Engineer: Which surface of the target does the nanobody cover?

Analyst: A mostly helical face, rich in acidic side chains, on a Bacillaceae peptidoglycan hydrolase-like protein with a peptidoglycan-binding domain. Structures and binding changes alike are computed, from a model's judgment of each variant's interface, and none is measured.

Engineer: The target is: MILRHGDRGKNVEQLQEDLLTLGENLPNYGADGHFGDETEAAVRSFQSRHNLHVDGVVGPETFGQIERLLAADEELYRVQVGAFSTRENAETIEEQLKNDGYDTYIVKG

The starting nanobody is: QVQLQESGGGLVQAGGSLRLSCAASGNIYLIYRLGWYRQAPGKEREFVAAIRRSGSTGYADSVKGRFTISRDNAKNTVYLQMNSLKPEDTAVYYCASGYGQYWGQGTQVTVSS

The predicted pose of the binder on its target:
């Protein structure tokens, strides 16, 4: 399941609250539970800022990044395997690690 | 790649209690937020409760004060304690991750009057 323009409900409201927490803007309607143009623009802005595929749709890549950022400063033991100046170089290593059976994420920081 | 396995559903009399469990596995960030949705026959699936690994919770107004969500982070298992059950709580309860991005097959809860 993905969240997209036209969706409504509590899960949309929760997404909107999380986007506000992460520094996006919903100036006209806020977290009203309706995935409209304002929410789509916020999702696209979030995706662009975090070097995700910019499609305005909240699928696994986008919601995984949202949760990772909300988990910052949490009690998690993380192993960082490198730091790279381009996403392409990081993705090359990520692909190799995923092929070896590791679950990985790329962080821009 | 998220797997969600619900358990704990059943038949209970009104005013009674039931505890649902959901064992989650998969990428830690994709199961960071776990929760429950429910669907009664002929109705749309509705949000019930969610909890993040941090302990932050959210509840639907219809269950606030009666249901408590909790989780065991070491086991990646989330629990829904349902008290003061009413016949209108009768539904299939689904464990879900994220904003409903992944979900299990559901467990039936039936509250008799």
């Amino acid at each position: 399941m993905i969240l997209r323009h036209g969706d409504r409900g509590k899960n949309v409201e929760q997404l909107q609250e999380d986007l506000l927490t992460l520094g996006e803007n919903l100036p006209n309607y806020g977290a009203d539970g309706h995935f409209g143009d304002e929410t789509e623009a916020a999702v696209r802005s979030f995706q662009s800022r975090h070097n995700l595929h910019v499609d305005g749709v909240v699928g696994p890549e986008t919601f995984g990044q949202i949760e990772r950022l909300l988990a910052a400063d949490e009690e998690l033991y993380r192993v960082q395997v490198g730091a790279f100046s381009t996403r392409e170089n990081a993705e090359t290593i990520e692909e190799q690690l995923k092929n070896d059976g590791y679950d990985t994420y790329i962080v821009k920081g | 790649q998220v797997q969600l396995q619900e358990s704990g559903g059943g038949l209970v009399q009104a005013g009674g209690s039931l505890r649902l469990s959901c064992a989650a596995s998969g990428n830690i960030y994709l199961i960071y937020r776990l929760g429950w949705y429910r669907q009664a026959p002929g109705k749309e699936r509705e949000f019930v409760a969610a909890i993040r690994r941090s302990g932050s919770t959210g509840y639907a107004d219809s269950v606030k004060g009666r249901f408590t969500i909790s989780r065991d982070n070491a086991k990646n298992t989330v629990y829904l304690q349902m008290n003061s059950l009413k016949p209108e709580d009768t539904a299939v309860y689904y464990c879900a991750s994220g904003y409903g991005q992944y979900w299990g097959q559901g467990t039936q809860v039936t509250v008799s009057s």

Numbering runs sequentially along each chain, not by an antibody scheme, and every substitution is in the nanobody. What about G26R+R53Q, in CDR1 and CDR2?

Analyst: The starting design has no reliable pose, so its residues have no assignable contacts. The variant scores below it and is also poorly placed, leaving no structural explanation.

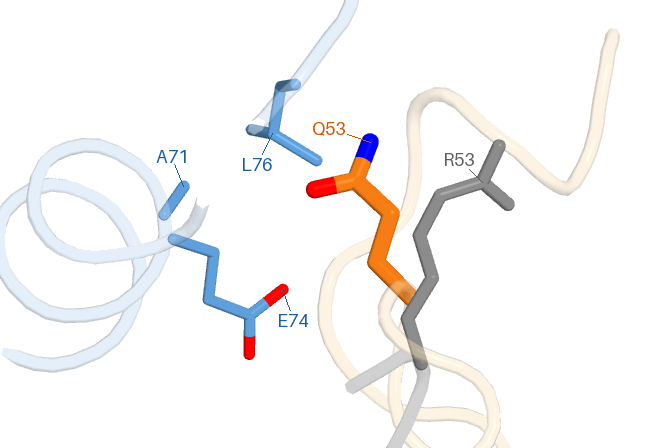
R53Q near target Ala71, Glu74 and Leu76, with the old side chain gray, the new one orange and target residues blue. These views use one predicted model apiece and draw its polar contacts as dashes; the text counts only contacts that most of the models share.

Engineer: Y32W+Y99F, in CDR1 and CDR3?

Analyst: Neither tyrosine has a known partner. This step underperforms the start in silico. Both positions stay aromatic but lose a hydroxyl, and without a settled pose I cannot say whether that matters.

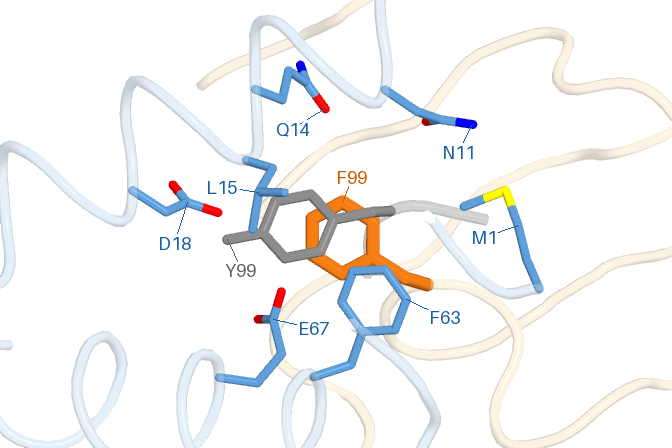
Y99F beside target Gln14, Leu15, Asp18 and Phe63.

Engineer: N27L+L30Y+Y32F+G98D?

Analyst: Three sit in CDR1 and the last in CDR3, all with unknown contacts. The combination ranks worse than the start. No dependable pose emerges to explain why.

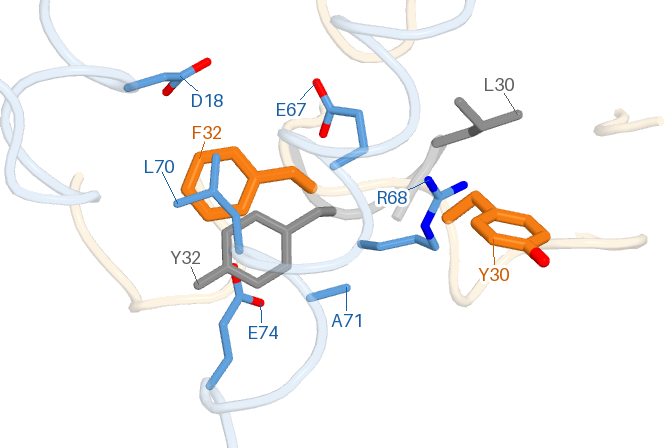
Y32F and L30Y near target Glu67, Arg68, Leu70 and Ala71, with the old binder laid onto the new pose.

Engineer: S54G+Y59Q+Y99L+Y102D?

Analyst: These replace a serine and three tyrosines across CDR2 and CDR3, again without known partners. The variant is expected to be a weaker binder than the start. It gives up much aromatic surface, but its uncertain placement prevents tracing a cause.

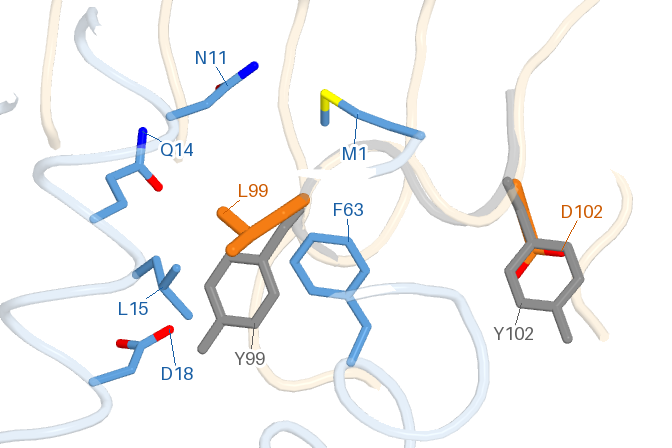
Y99L and Y102D near target Met1, Gln14, Leu15 and Phe63, with the old binder laid onto the new pose.

Engineer: Y29P+Q101E?

Analyst: Nanobody Tyr29 is in CDR1 and Gln101 in CDR3, neither with established contacts. The pair scores below the start, and docking stays unresolved. Proline restricts a loop and glutamate may repel an acidic surface, but both explanations are guesses.

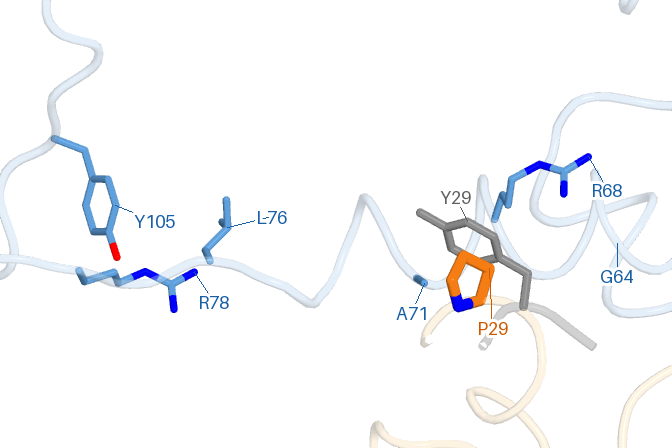
Y29P near target Arg68, Ala71, Leu76 and Tyr105.

Engineer: R53I+Q101R?

Analyst: This moves a positive charge from CDR2 to CDR3, between positions with no defined partners. It ranks worse, with no clear pose to interpret. The start remains the current lead.

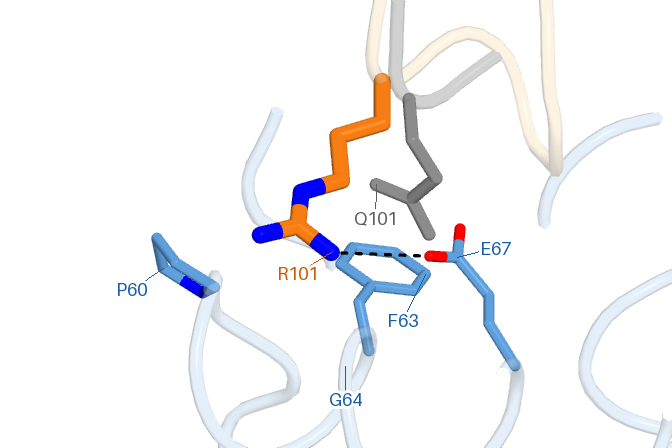
Q101R near target Pro60, Phe63, Gly64 and Glu67, with the old binder laid onto the new pose.

Engineer: R33H+G58N+Y59E+Q101L?

Analyst: These span all three CDRs, at residues with no assignable contacts. The variant outperforms the start in silico by a wide margin and becomes the current lead, carrying all four forward.

A pose now emerges. Nanobody His33 rests against target Gln14 and hydrogen-bonds to Asp18 and Glu67, with a backbone hydrogen bond to Glu67 too. Nanobody Asn58 lies against target Gln14 and hydrogen-bonds to Glu17, while nanobody Glu59 only grazes target Lys10. Nanobody Leu101 covers target Pro60, Phe63 and Gly64. Hydrogen-bond donors facing carboxylates and a leucine on a nonpolar patch plausibly explain the gain, though no substitution can take sole credit.

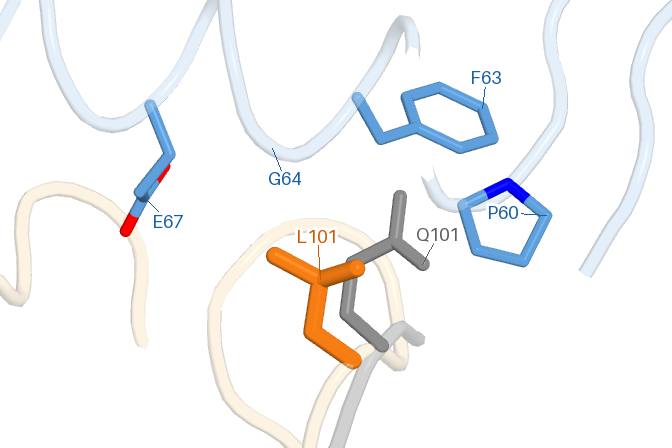
Q101L beside target Pro60, Phe63, Gly64 and Glu67, with the old binder laid onto the new pose.

Engineer: Y29D+N58G+G98S+L101E?

Analyst: Nanobody Tyr29 leans on target Asp103, and Gly98 brushes target Phe63 and Glu67. The nanobody's Asn58 and Leu101 make the contacts just described. This step scores far below the current lead, and the pose becomes unreliable. Losing the asparagine's hydrogen bond and putting a charge on the nonpolar patch are both likely costs.

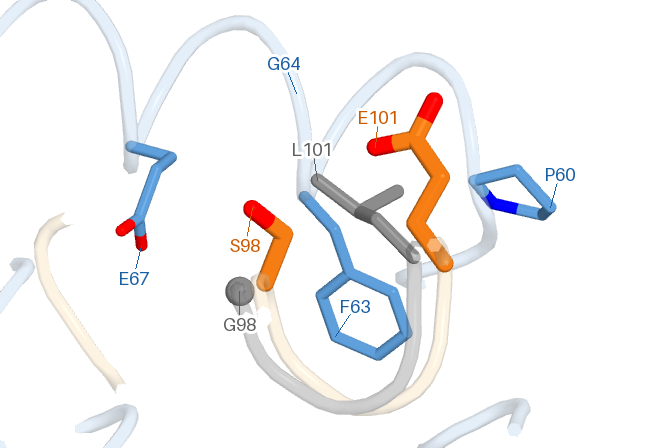
L101E and G98S near target Pro60, Phe63, Gly64 and Glu67.

Engineer: Y29T+S54K?

Analyst: Nanobody Tyr29 still sits against target Asp103, while Ser54, in CDR2, scarcely reaches target Glu74. The variant ranks far better, so both substitutions join the current lead.

Nanobody Thr29 lightly touches target Glu67, Arg68 and Ala71, and nanobody Lys54 lies against target Glu74. Elsewhere, nanobody Tyr99 gains contact with target Ile66. Lysine's length and charge suit an acidic neighbor, although no salt bridge is predicted, and the smaller threonine may let CDR1 settle along the helix. Their contributions cannot be separated.

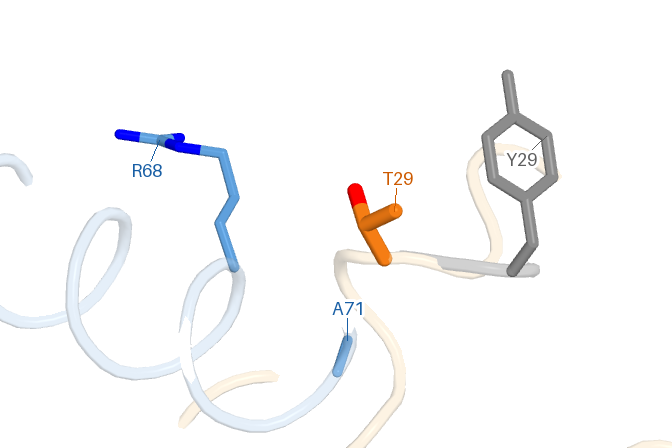
Y29T near target Arg68 and Ala71, with the old binder laid onto the new pose.

Engineer: L30T+Y32T+K54N+Y99D?

Analyst: Nanobody Leu30 skims target Glu67 and Arg68, and Lys54 meets target Glu74. Nanobody Tyr32 spreads over target Glu67, Leu70, Ala71 and Glu74, with a backbone hydrogen bond to Glu67. Nanobody Tyr99 nestles among target Gln14, Leu15, Phe63 and Ile66 and hydrogen-bonds to Asp18.

A much weaker binder than the current lead is expected, with no trustworthy pose. Removing both rings probably strips away central packing, and the new aspartate could repel target Asp18.

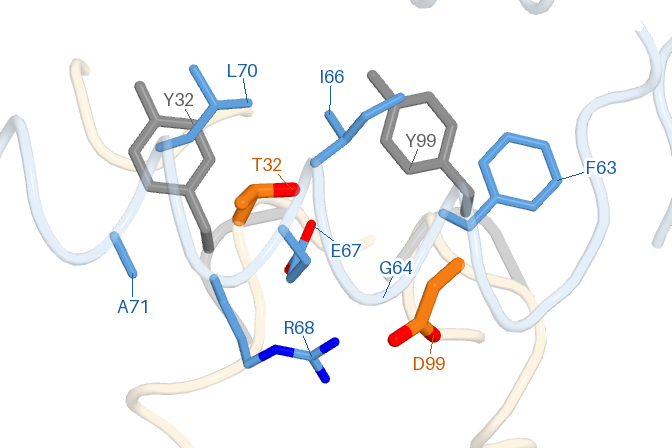
Y99D and Y32T near target Phe63, Ile66, Glu67 and Leu70, with the variant laid onto the earlier pose.

Engineer: Y32M+A50E+K54Y+G98H?

Analyst: Nanobody Tyr32 and Lys54 both touch target Glu74. Nanobody Ala50, in CDR2, just reaches target Gln14, and Gly98 brushes target Phe63 and Glu67. The set falls far below the current lead in the ranking and loses its defined placement. Methionine may not replace a flat ring, and larger side chains at 50 and 98 may crowd the interface.

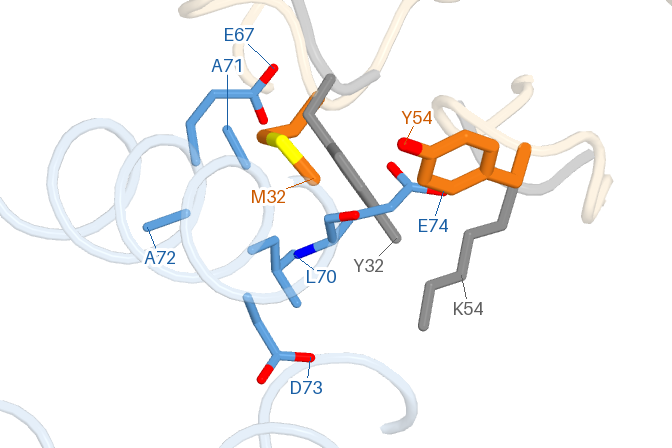
K54Y and Y32M near target Glu67, Leu70, Ala71 and Glu74, with the variant laid onto the earlier pose.

Engineer: L30V+N58D+Y99R+L101R?

Analyst: Nanobody Leu30 makes only glancing contact, but Asn58 bonds to target Glu17, Tyr99 occupies its site by target Leu15, and Leu101 covers target Pro60 and Phe63. In silico, this step badly underperforms the current lead, and no firm pose remains. Aspartate would face a like charge, and the arginines would land on largely nonpolar spots, so an acidic target need not welcome positive charge everywhere.

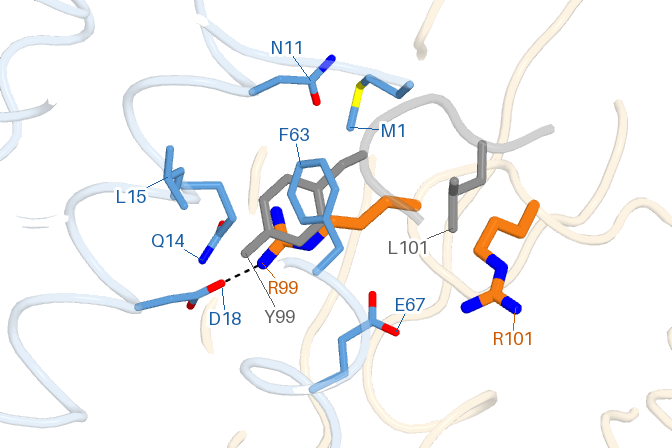
Y99R and L101R near target Gln14, Leu15, Asp18 and Phe63.

Engineer: Y32R+N58Q?

Analyst: Nanobody Tyr32 lies along the target helix from Glu67 to Glu74, and Asn58 meets target Gln14 and Glu17. The pair scores far below the current lead, with uncertain docking. Arginine may cover target Leu70 and Ala71 poorly despite the nearby glutamates, or glutamine's extra carbon may misplace the amide.

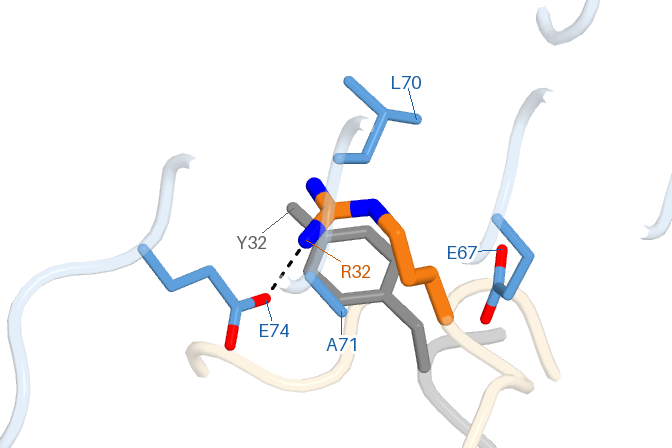
Y32R beside target Glu67, Leu70, Ala71 and Glu74.

Engineer: T29L+L30H+G98R+Y99F?

Analyst: Nanobody Thr29, Leu30 and Gly98 all graze the target around Glu67, while Tyr99 packs among nonpolar residues and bonds to target Asp18. The variant ranks much worse than the current lead, and its placement is unresolved. Phenylalanine keeps the ring but lacks the hydroxyl for that bond. Replacing the neighboring glycine with bulky arginine could equally be responsible.

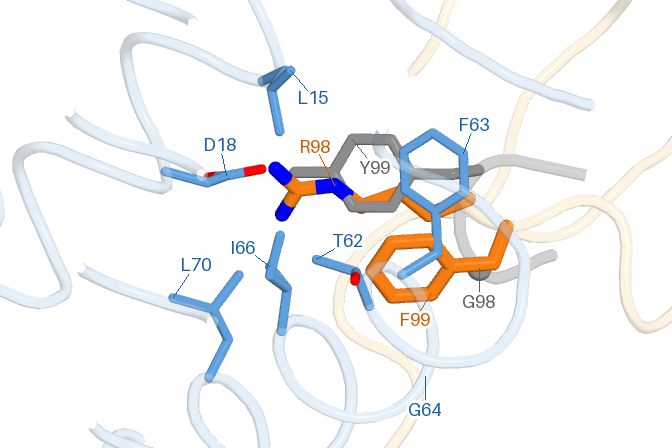
Y99F and G98R near target Leu15, Asp18, Phe63 and Ile66, with the variant laid onto the earlier pose.

Engineer: H33N+K54H?

Analyst: Nanobody His33 presses against target Gln14 and Glu67 and hydrogen-bonds to Asp18 and Glu67. Nanobody Lys54 rests on target Glu74. The variant is expected to bind far more weakly than the current lead, though it keeps a pose.

Nanobody Asn33 retains the hydrogen bonds and adds one to target Gln14, but no longer packs against that residue. Nanobody His54 hardly reaches target Glu74. The nanobody's Tyr32 also loses its packing against target Glu67, and its Tyr99 loses target Ile66. This suggests that hydrogen bonds cannot make up for a looser fit.

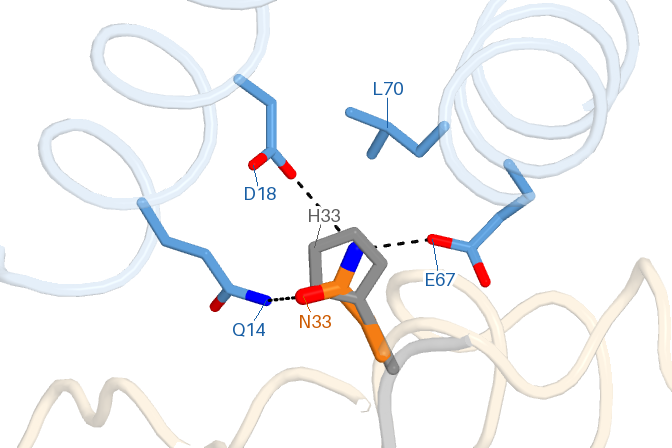
H33N beside target Gln14, Asp18, Glu67 and Leu70.

Engineer: L30G+G98E+Y99S+L101S?

Analyst: Nanobody Leu30 and Gly98 touch the target lightly, while Tyr99 and Leu101 share target Phe63. Against the current lead, this step scores far lower and has no dependable pose. Two serines probably leave the nonpolar patch uncovered, and the glutamate may repel target Glu67.

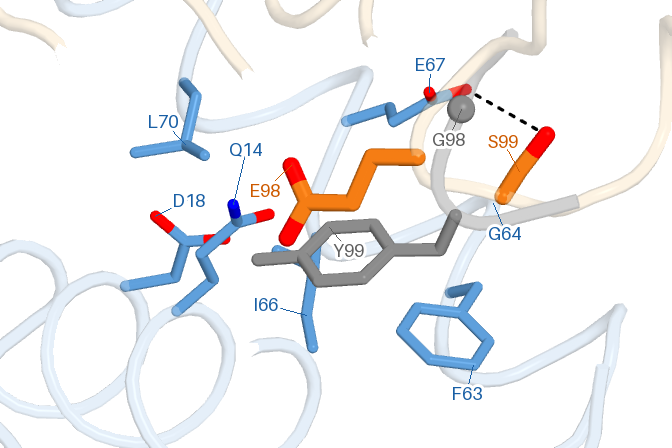
Y99S and G98E near target Asp18, Phe63, Ile66 and Glu67.

Engineer: I28L+Y99T?

Analyst: Nanobody Ile28, in CDR1, has no consistent target contact, while Tyr99 spans target Gln14, Leu15, Asp18, Phe63 and Ile66. The pair underperforms the current lead heavily in silico, with no settled placement. Threonine has a hydroxyl but lacks tyrosine's reach and ring, making it the likelier cause, though leucine could alter the CDR1 loop.

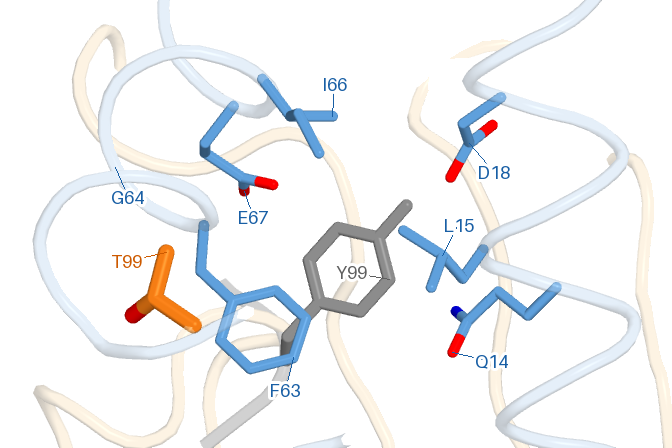
Y99T near target Leu15, Asp18, Phe63 and Ile66, with the variant laid onto the earlier pose.

Engineer: Which design is best overall?

Analyst: The one carrying Y29T+R33H+S54K+G58N+Y59E+Q101L, which ranks far better than the start and has a moderately confident predicted interface: QVQLQESGGGLVQAGGSLRLSCAASGNITLIYHLGWYRQAPGKEREFVAAIRRKGSTNEADSVKGRFTISRDNAKNTVYLQMNSLKPEDTAVYYCASGYGLYWGQGTQVTVSS

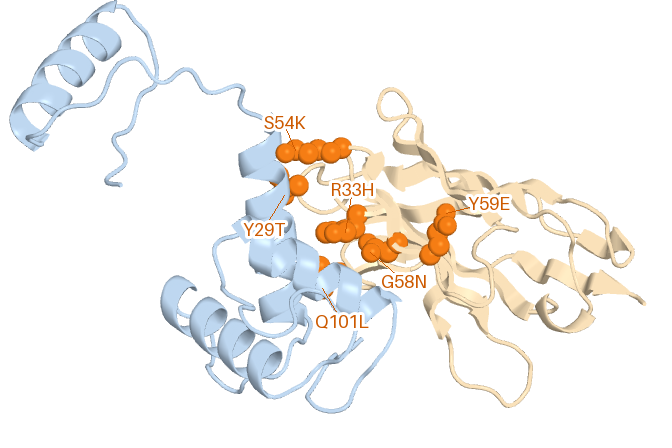
The final complex, with the target pale blue, the binder pale orange and side chains that differ from the start as orange spheres.

Engineer: What does this target want from a binder?

Analyst: The predictions favor close nonpolar packing bordered by hydrogen-bond donors. In CDR3, that means tyrosine at 99, covering target Leu15, Phe63 and Ile66 while bonding to Asp18, and leucine at 101 over target Pro60 and Phe63. In CDR1, it means tyrosine at 32 along target Leu70 and Ala71, and histidine at 33 between target Asp18 and Glu67.

In CDR2, they favor asparagine at 58 for target Glu17 and long basic side chains near carboxylates. Nanobody Arg52 forms salt bridges with target Glu17 and Asp18, while the nanobody's Arg53 and Lys54 rest on target Glu74. In the framework, Tyr37 meets target Met1, Phe47 meets target Lys10 and Asn11, and Asp61 forms a salt bridge with that lysine, although nanobody Lys64 brings a like charge close by.

The predictions argue against replacing either interface tyrosine, putting charge at 99 or 101, enlarging nanobody Gly98, and trading packing for hydrogen bonds. Every step combines substitutions, so each preference for a single position remains an inference.